# A nanobody against an S1 motif protein, one step at a time

Our target was an S1 motif domain-containing protein from Actinomycetes, possibly a single domain of it. The site lay across its strands and neighboring loops, where exposed hydrophobic side chains sat among several arginines.

Here is the target: MSENSSWPQFVAAHAEGGVLDGVVARVLPFGAFVEVAPGIHGLLVTGAAEVPEAGTRLPVRIERIDVERRRFSLVKA

And here is the starting nanobody: QVQLQESGGGLVQPGGSLRLSCAASGFTLDTLASYWVRQAPEKGLEWVSTIIPIVDKKYYADSVKGRFTVSRDNAKNTLYLQMNSLKPEDAAQYYCAKDDGYGTYPGHDYRGQGTQVTVSS

Predicted complex (target, then binder):
């Protein structure tokens, strides 16, 4: 089995956008860190009223990505 | 080795101002989230403010909104917290922390040693 969590493979698979299947890893006052691939987390910004619980599975889309710094933000799909 | 170093705390009168600094080394402050949290004696950590560089958004706890401003200086690799109109309830040890989604939030392992803010007449 090849490694499936490498950043270049993640970027190549999702460069054109689309819906990702995310799992909330950690809750924040204004959103959550959401795991979208093994070892790859993005920041979901929801606002205080719509923060999901840890462990929640939900569809997300990449809002902004910084490929060079390996950082990305998410929105609910 | 990742390190965060807070400074700028001190004694101030109610209504006064302080600017806290958080110098980062071993990484750049273009993380997914950078936080200010504070802890008063015998209390848990209280989230104060967050900056999210990738979308250039800032968030504040209701208790500090309108009085505190978080900012960053990428050239100096430093996070700032400008605190105006300080109140006695703002007295605490202030910590900065980083978070890229891989640790406990707000993690003790991902914060500096803190800087003390004291507000008294």
């Amino acid at each position: 089995m090849s490694e499936n969590s490498s950043w270049p493979q993640f970027v190549a698979a999702h460069a054109e956008g689309g819906v990702l299947d995310g799992v909330v890893a950690r809750v924040l006052p204004f959103g959550a860190f959401v795991e979208v691939a093994p070892g790859i987390h993005g920041l979901l910004v929801t606002g205080a009223a719509e923060v999901p619980e840890a462990g929640t599975r939900l569809p997300v889309r990449i809002e902004r990505i910084d490929v060079e710094r390996r950082r990305f933000s998410l929105v609910k799909a | 080795q990742v390190q965060l170093q807070e400074s700028g705390g001190g004694l101030v009168q109610p209504g006064g101002s302080l600017r806290l600094s958080c110098a980062a080394s071993g990484f750049t402050l273009d993380t997914l989230a950078s936080y200010w949290v504070r802890q008063a004696p015998e209390k848990g950590l209280e989230w104060v403010s967050t900056i999210i560089p990738i979308v250039d958004k800032k968030y504040y706890a209701d208790s500090v909104k309108g009085r505190f401003t978080v900012s960053r200086d990428n050239a100096k690799n430093t996070l700032y917290l400008q605190m105006n109109s300080l109140k006695p309830e703002d007295a605490a040890q202030y910590y900065c922390a980083k978070d890229d989604g891989y640790g406990t939030y707000p993690g003790h392992d991902y914060r500096g040693q803190g800087t003390q803010v004291t507000v008294s007449s």

Nothing was measured in the lab: every structure and every change in binding was a computed prediction. Each step mutated the running best, initially the starting design, and was compared with it. Numbering is sequential along each chain, not an antibody scheme, and residues are the nanobody's unless I assign them to the target.

## CDR3 and CDR1 around target H41 and R71

We began in CDR3 with T104S and Y105H. T104 had no lasting contact with the target, and Y105 only grazed target R26. Predicted affinity was essentially unchanged, so the starting design stayed. Neither new side chain held on to the target, which may explain the indifference.

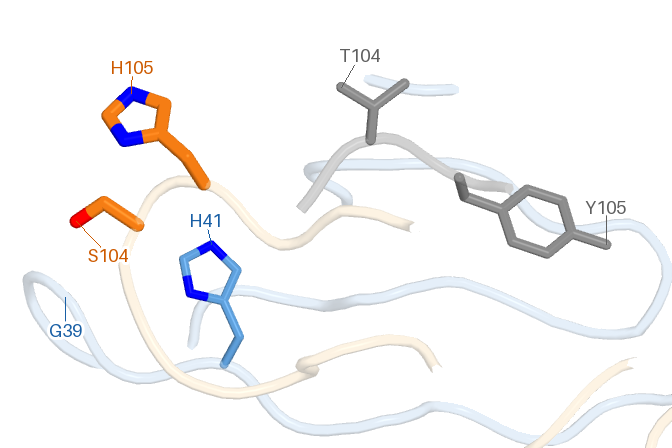
T104S and Y105H near target G39 and H41, with the old binder overlaid on the new pose, old side chains gray, new ones orange and target residues blue. Only one of the repeated predictions is pictured each time, with dashes for its possible hydrogen bonds; the text goes by what most predictions agree on, which may be fewer bonds.

Step two combined D30Q in CDR1 with Y102S in CDR3. D30 formed a salt bridge with target R69, while Y102 rested against target H41. Predicted affinity decreased sharply. The variant could not be placed reliably on the target; losing a charge pair and an aromatic contact together was a plausible cause.

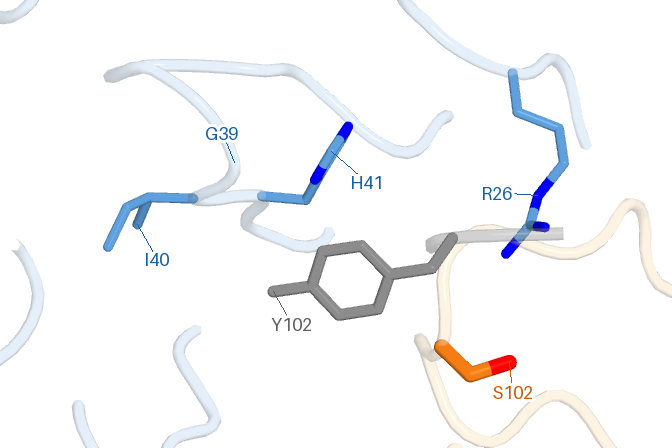
Y102S beside target R26, I40 and H41.

Next came L32F, at a CDR1 leucine lying against target R71. This mutation was predicted to weaken binding. The phenylalanine still met that arginine, but Y102 lost its contact with target H41, so the larger ring may have disturbed nearby packing.

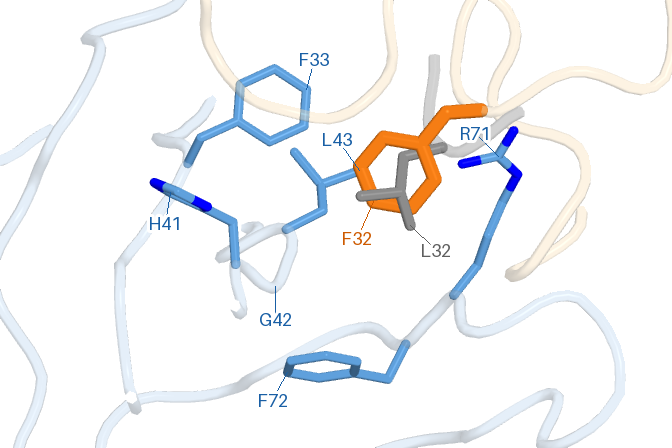
L32F among target F33, H41, L43 and R71.

Step four changed the same leucine with L32Q and added Y59S, at a CDR2 tyrosine touching target F30 and V45. The pair was expected to reduce affinity. No dependable pose emerged, but both mutations removed nonpolar surface, which probably mattered on this partly hydrophobic site.

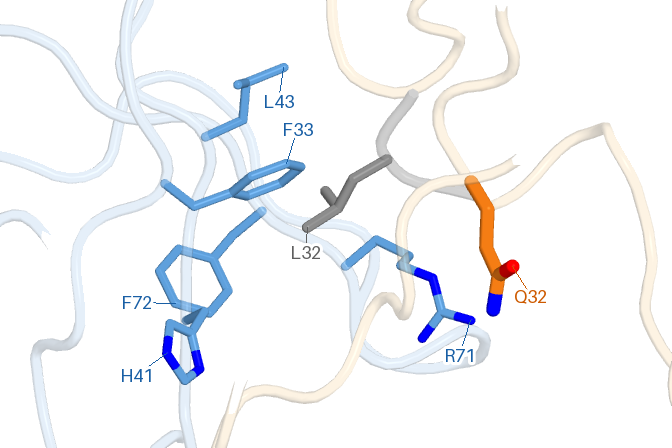
L32Q, overlaid on the earlier pose, near target F33, L43 and R71.

Step five was G103A, adding one methyl group to a CDR3 glycine that only brushed target R26. Predicted affinity increased, and this became the running best. A103 nestled against target W7, R70 and F72, and its backbone hydrogen-bonded to the backbones of target H41 and R70. Elsewhere, Y35 and V37 gained contact with target P29. Alanine is less flexible than glycine, so it likely both filled a small hollow and steadied the loop for backbone pairing.

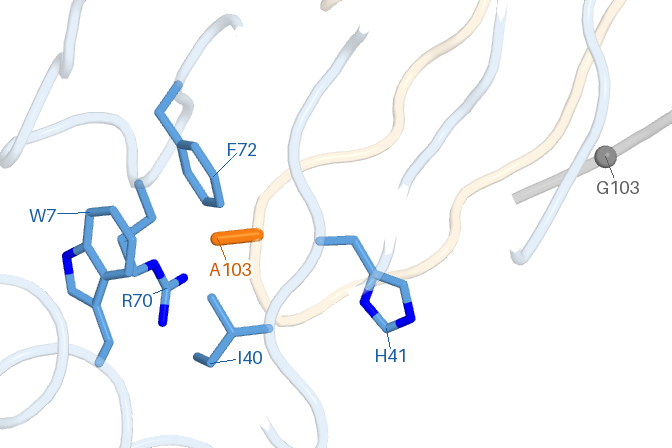
G103A with target W7, H41, R70 and F72, the old binder overlaid on the new pose.

## The CDR loops across the target's strands

On that background, step six tried Y35W and I54E. Y35 in CDR1 touched target P29 and F30; I54 in CDR2 lay across target R64, I65, D66, R71 and F72. Together they were predicted to weaken binding. The tryptophan added target L28 to its contacts, whereas the glutamate made only a salt bridge with target R71. One charge pair may have been poor compensation for broad packing, though the tryptophan could also have contributed.

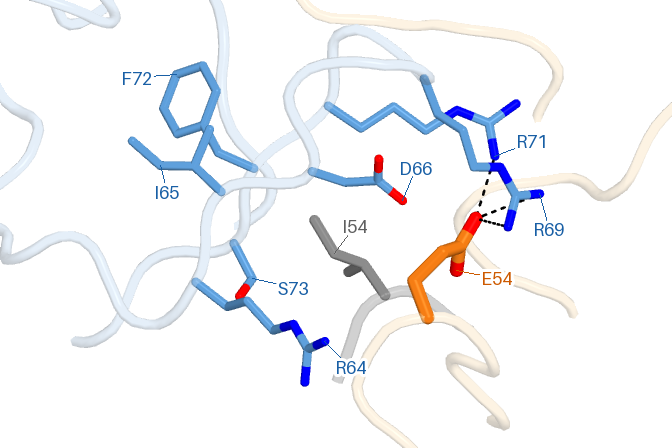
I54E beside target R64, D66, R71 and F72.

Step seven paired Y102D with T104S. By now Y102 leaned on target R70 and R71, and T104 skimmed residues including target G39 and I40. Expected affinity stayed about level, and neither mutation was kept. The aspartate still touched target R70 and the serine remained peripheral, suggesting that the ring at 102 was dispensable here.

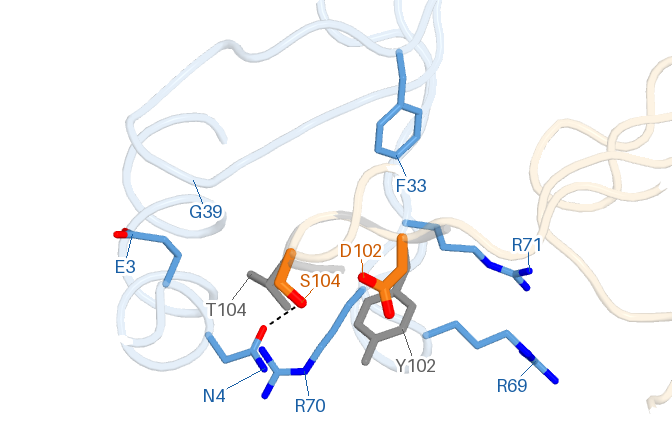
Y102D and T104S near target N4, G39, R70 and R71.

In CDR2, step eight introduced T50Q and I54F. T50 touched target F30, and I54 covered the patch around target I65 and F72. A large loss of affinity was predicted, with no trustworthy pose to inspect. Both replacements were bigger, so crowding was one possible reason.

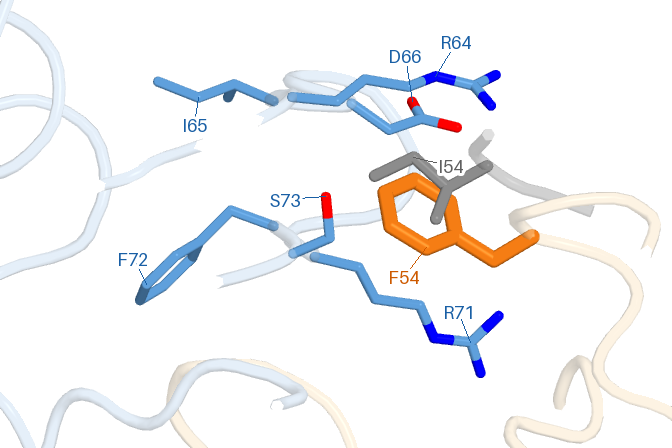
I54F among target R64, I65, D66 and F72.

Then came D30G and I52R. D30 made salt bridges with target R69 and R71, while I52 in CDR2 sat against target L43 and V45. These mutations were predicted to weaken binding greatly, and the binding geometry was uncertain. Removing an acid and adding a base plausibly suited this arginine-rich site poorly, especially with the new charge replacing a hydrophobic contact.

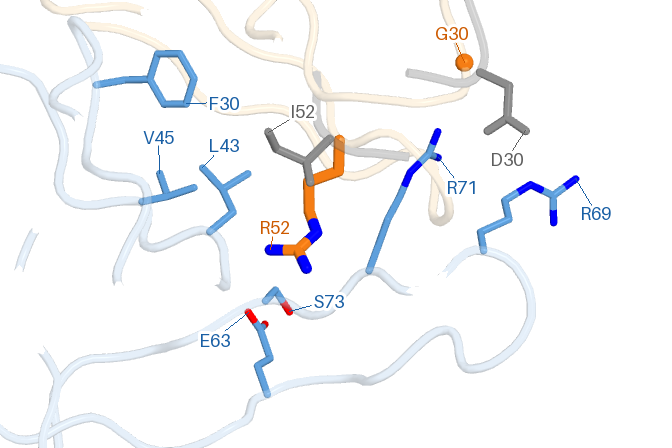
I52R and D30G, overlaid on the earlier pose, with target L43, V45, R69 and R71.

Step ten combined I52V, at that same isoleucine, with D99N, at a CDR3 aspartate salt-bridged to target R26. The pair was expected to enhance affinity, and both were carried forward. V52 kept target L43 but released target V45, and N99 lay against target F33 without the salt bridge. I54 also shifted toward target S73. The loops may have settled more comfortably, but the contacts gave no clear explanation, and neither mutation was tested alone.

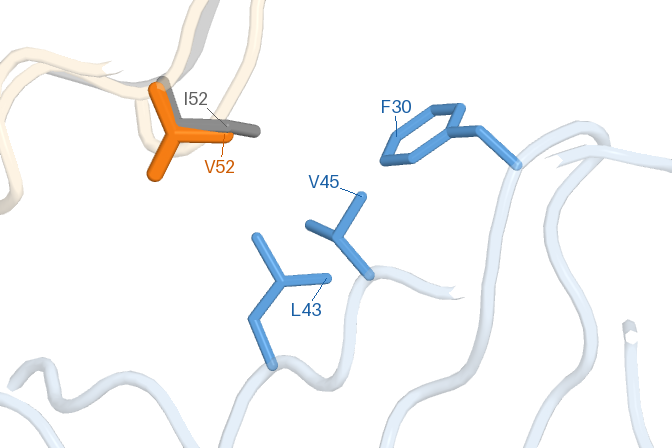
I52V beside target F30, L43 and V45.

## The flanks at target R26 and E63

Step eleven, D109Y, replaced another CDR3 aspartate that paired with target R26. Predicted affinity fell steeply. The tyrosine hardly reached the arginine, and the backbone of P106 lost its hydrogen bond to that residue too. The acid had probably held target R26 where the loop could engage it. Notice that two salt bridges to one arginine need not be equally valuable: the one from position 99 had been expendable.

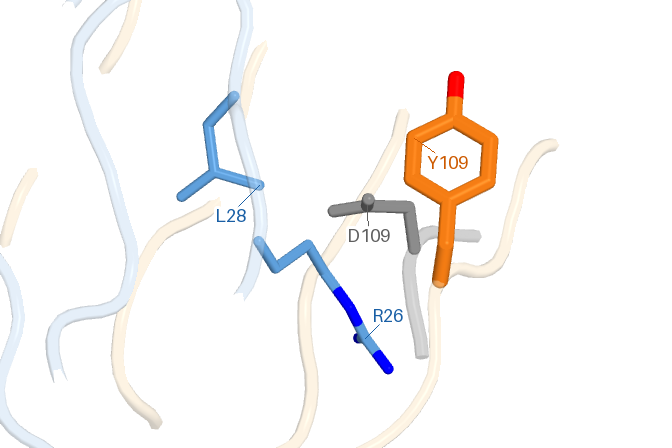
D109Y near target R26 and L28.

Step twelve brought V55W and T104N. V55 in CDR2 contacted target E63 and R64, while T104 lightly touched target G39 and I40. The combination was expected to reduce affinity. The tryptophan reached target F72 and S73, but I54 lost both, and V52 lost target L43. With the asparagine still peripheral, a reasonable reading was that the large ring displaced its neighbors.

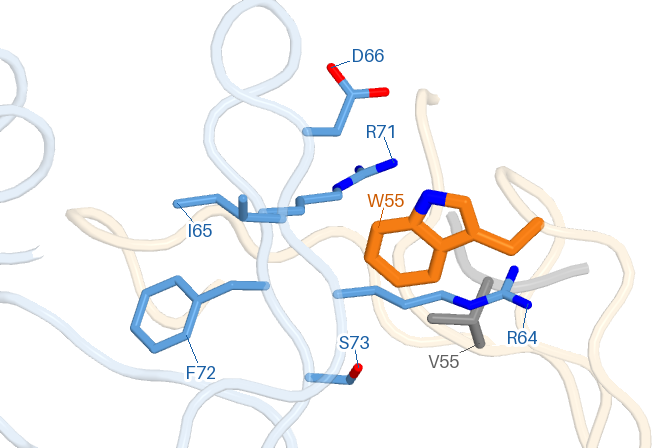
V55W with target R64, F72 and S73, the old binder overlaid on the new pose.

Step thirteen changed that valine with V55I, alongside Y102D at the tyrosine resting on target R70. Predicted affinity decreased. Yet the isoleucine added target S73 to its contacts, and the aspartate formed a salt bridge with target R70. The contacts did not explain this outcome.

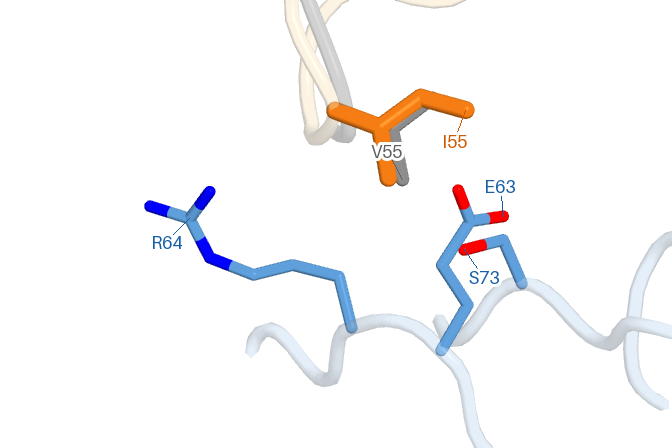
V55I beside target E63, R64 and S73.

## The face from target F30 to R71

Step fourteen introduced two acids, L32E and G107E. L32 was tucked against target F33, L43 and R71, and in CDR3 the G107 backbone hydrogen-bonded to target R26. The mutations were predicted to weaken binding. E32 traded its packing for a salt bridge with target R71, D30 lost both its salt bridges, and E107 made no stable contact. The acid at 32 may simply have competed with D30 while giving up a hydrophobic fit.

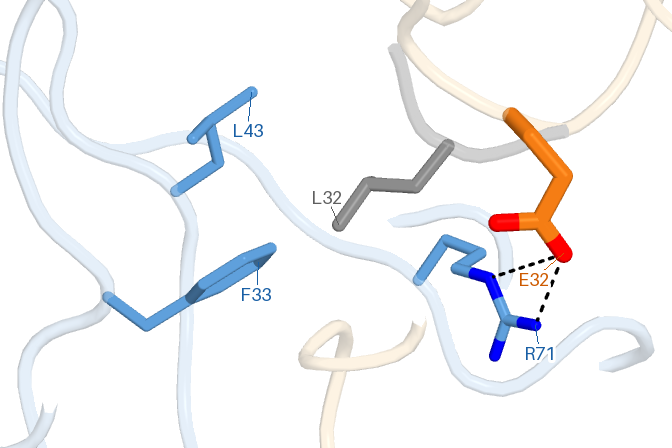
L32E among target F33, L43 and R71.

Next were Y35T and N99D, the latter restoring the starting residue. Y35 lay on target P29 and F30, and N99 on target F33. This pair was expected to reduce affinity severely. Neither replacement kept a steady contact, the pose shifted, and framework W47 lost target G47 and A48. Because earlier running bests had accommodated D99, I would suspect the missing tyrosine ring, although this step did not isolate it.

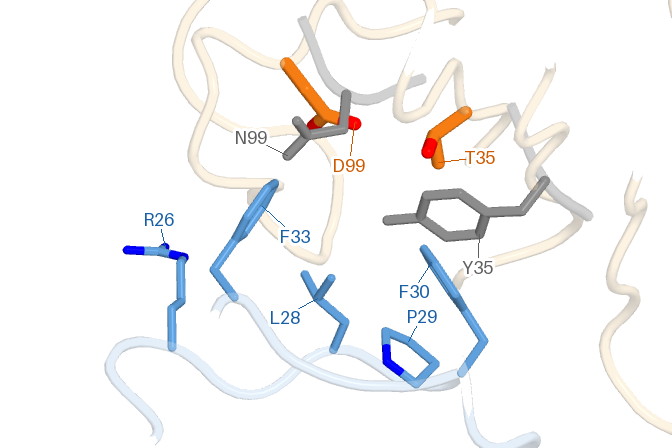
N99D and Y35T near target R26, P29, F30 and F33.

Step sixteen combined V55T and Y102L. The valine touched target E63 and R64, and the tyrosine touched target R70. The change was predicted to strengthen binding, giving a new running best. T55 retained target E63, L102 lay against target R71, and I54 regained target D66. Threonine may have suited the polar edge without adding bulk, while leucine could fit along the arginine's nonpolar stem; their shares could not be separated.

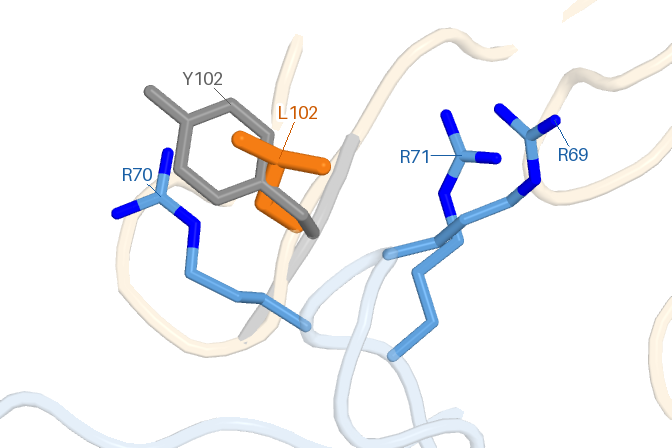
Y102L beside target R69, R70 and R71.

Step seventeen tried T50L and N99Y, at residues touching target F30 and F33, respectively. Predicted affinity hardly moved, and the running best stood. Both kept those partners, with the leucine adding target V45 and the tyrosine adding target R26 and L28. However, G101 lost a backbone hydrogen bond to target R71 and I54 rearranged, so gains and losses may have cancelled.

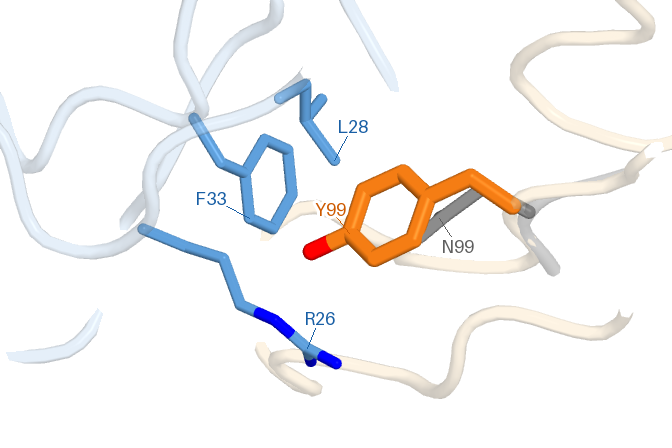
N99Y with target R26, L28 and F33.

Step eighteen was A33Y, at a CDR1 alanine sitting against target F30. It was predicted to weaken binding substantially. The tyrosine reached target F33, L43 and R71, the very residues that L32 had been using. L32 lost target F33, and D30 lost its backbone hydrogen bond to target R71. The ring apparently intruded on space that was already well occupied.

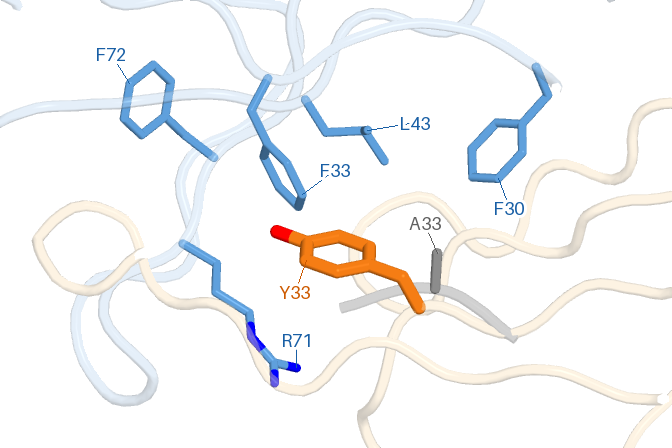
A33Y among target F30, F33, L43 and R71.

## The interface as a whole

The best design overall came from step sixteen and carried I52V, V55T, D99N, Y102L and G103A. Its predicted affinity was far higher than that of the start, and its interface was modelled with confidence.

Here is its sequence: QVQLQESGGGLVQPGGSLRLSCAASGFTLDTLASYWVRQAPEKGLEWVSTIVPITDKKYYADSVKGRFTVSRDNAKNTLYLQMNSLKPEDAAQYYCAKNDGLATYPGHDYRGQGTQVTVSS

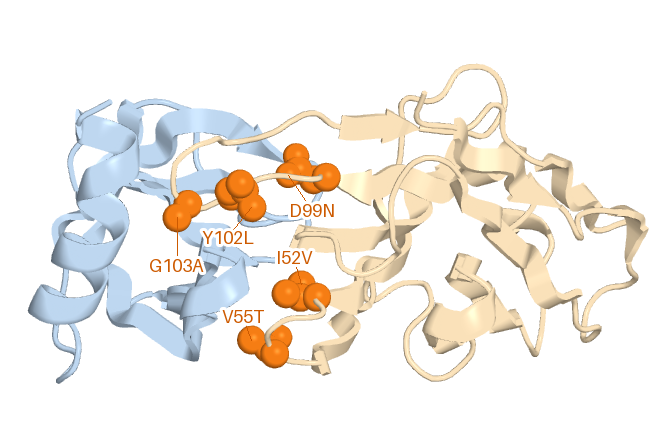
The final complex, with the target pale blue, the binder pale orange and side chains that differ from the start as orange spheres.

So what did this target want? In CDR3, the predictions favored alanine over glycine at 103, against target W7 and F72 with its backbone paired to target H41 and R70, and an acid at 109 facing target R26. In CDR1, they favored leucine at 32 and a small residue at 33.

The remaining preferences came from paired mutations and were less certain: an acid at 30 for target R69, tyrosine at 35 beside framework W47 on target P29 and F30, and tyrosine at 59 on target V45. Modest aliphatic side chains suited 52 and 54. Asparagine at 99, threonine at 55 and leucine at 102 completed the favored set.

The predictions argued against larger rings at 32 and 33, and probably at 54 and 55, and against charges replacing the hydrophobic residues at 32, 52 and 54. On this surface, a new contact tended to offer little when it cost a neighbor its own.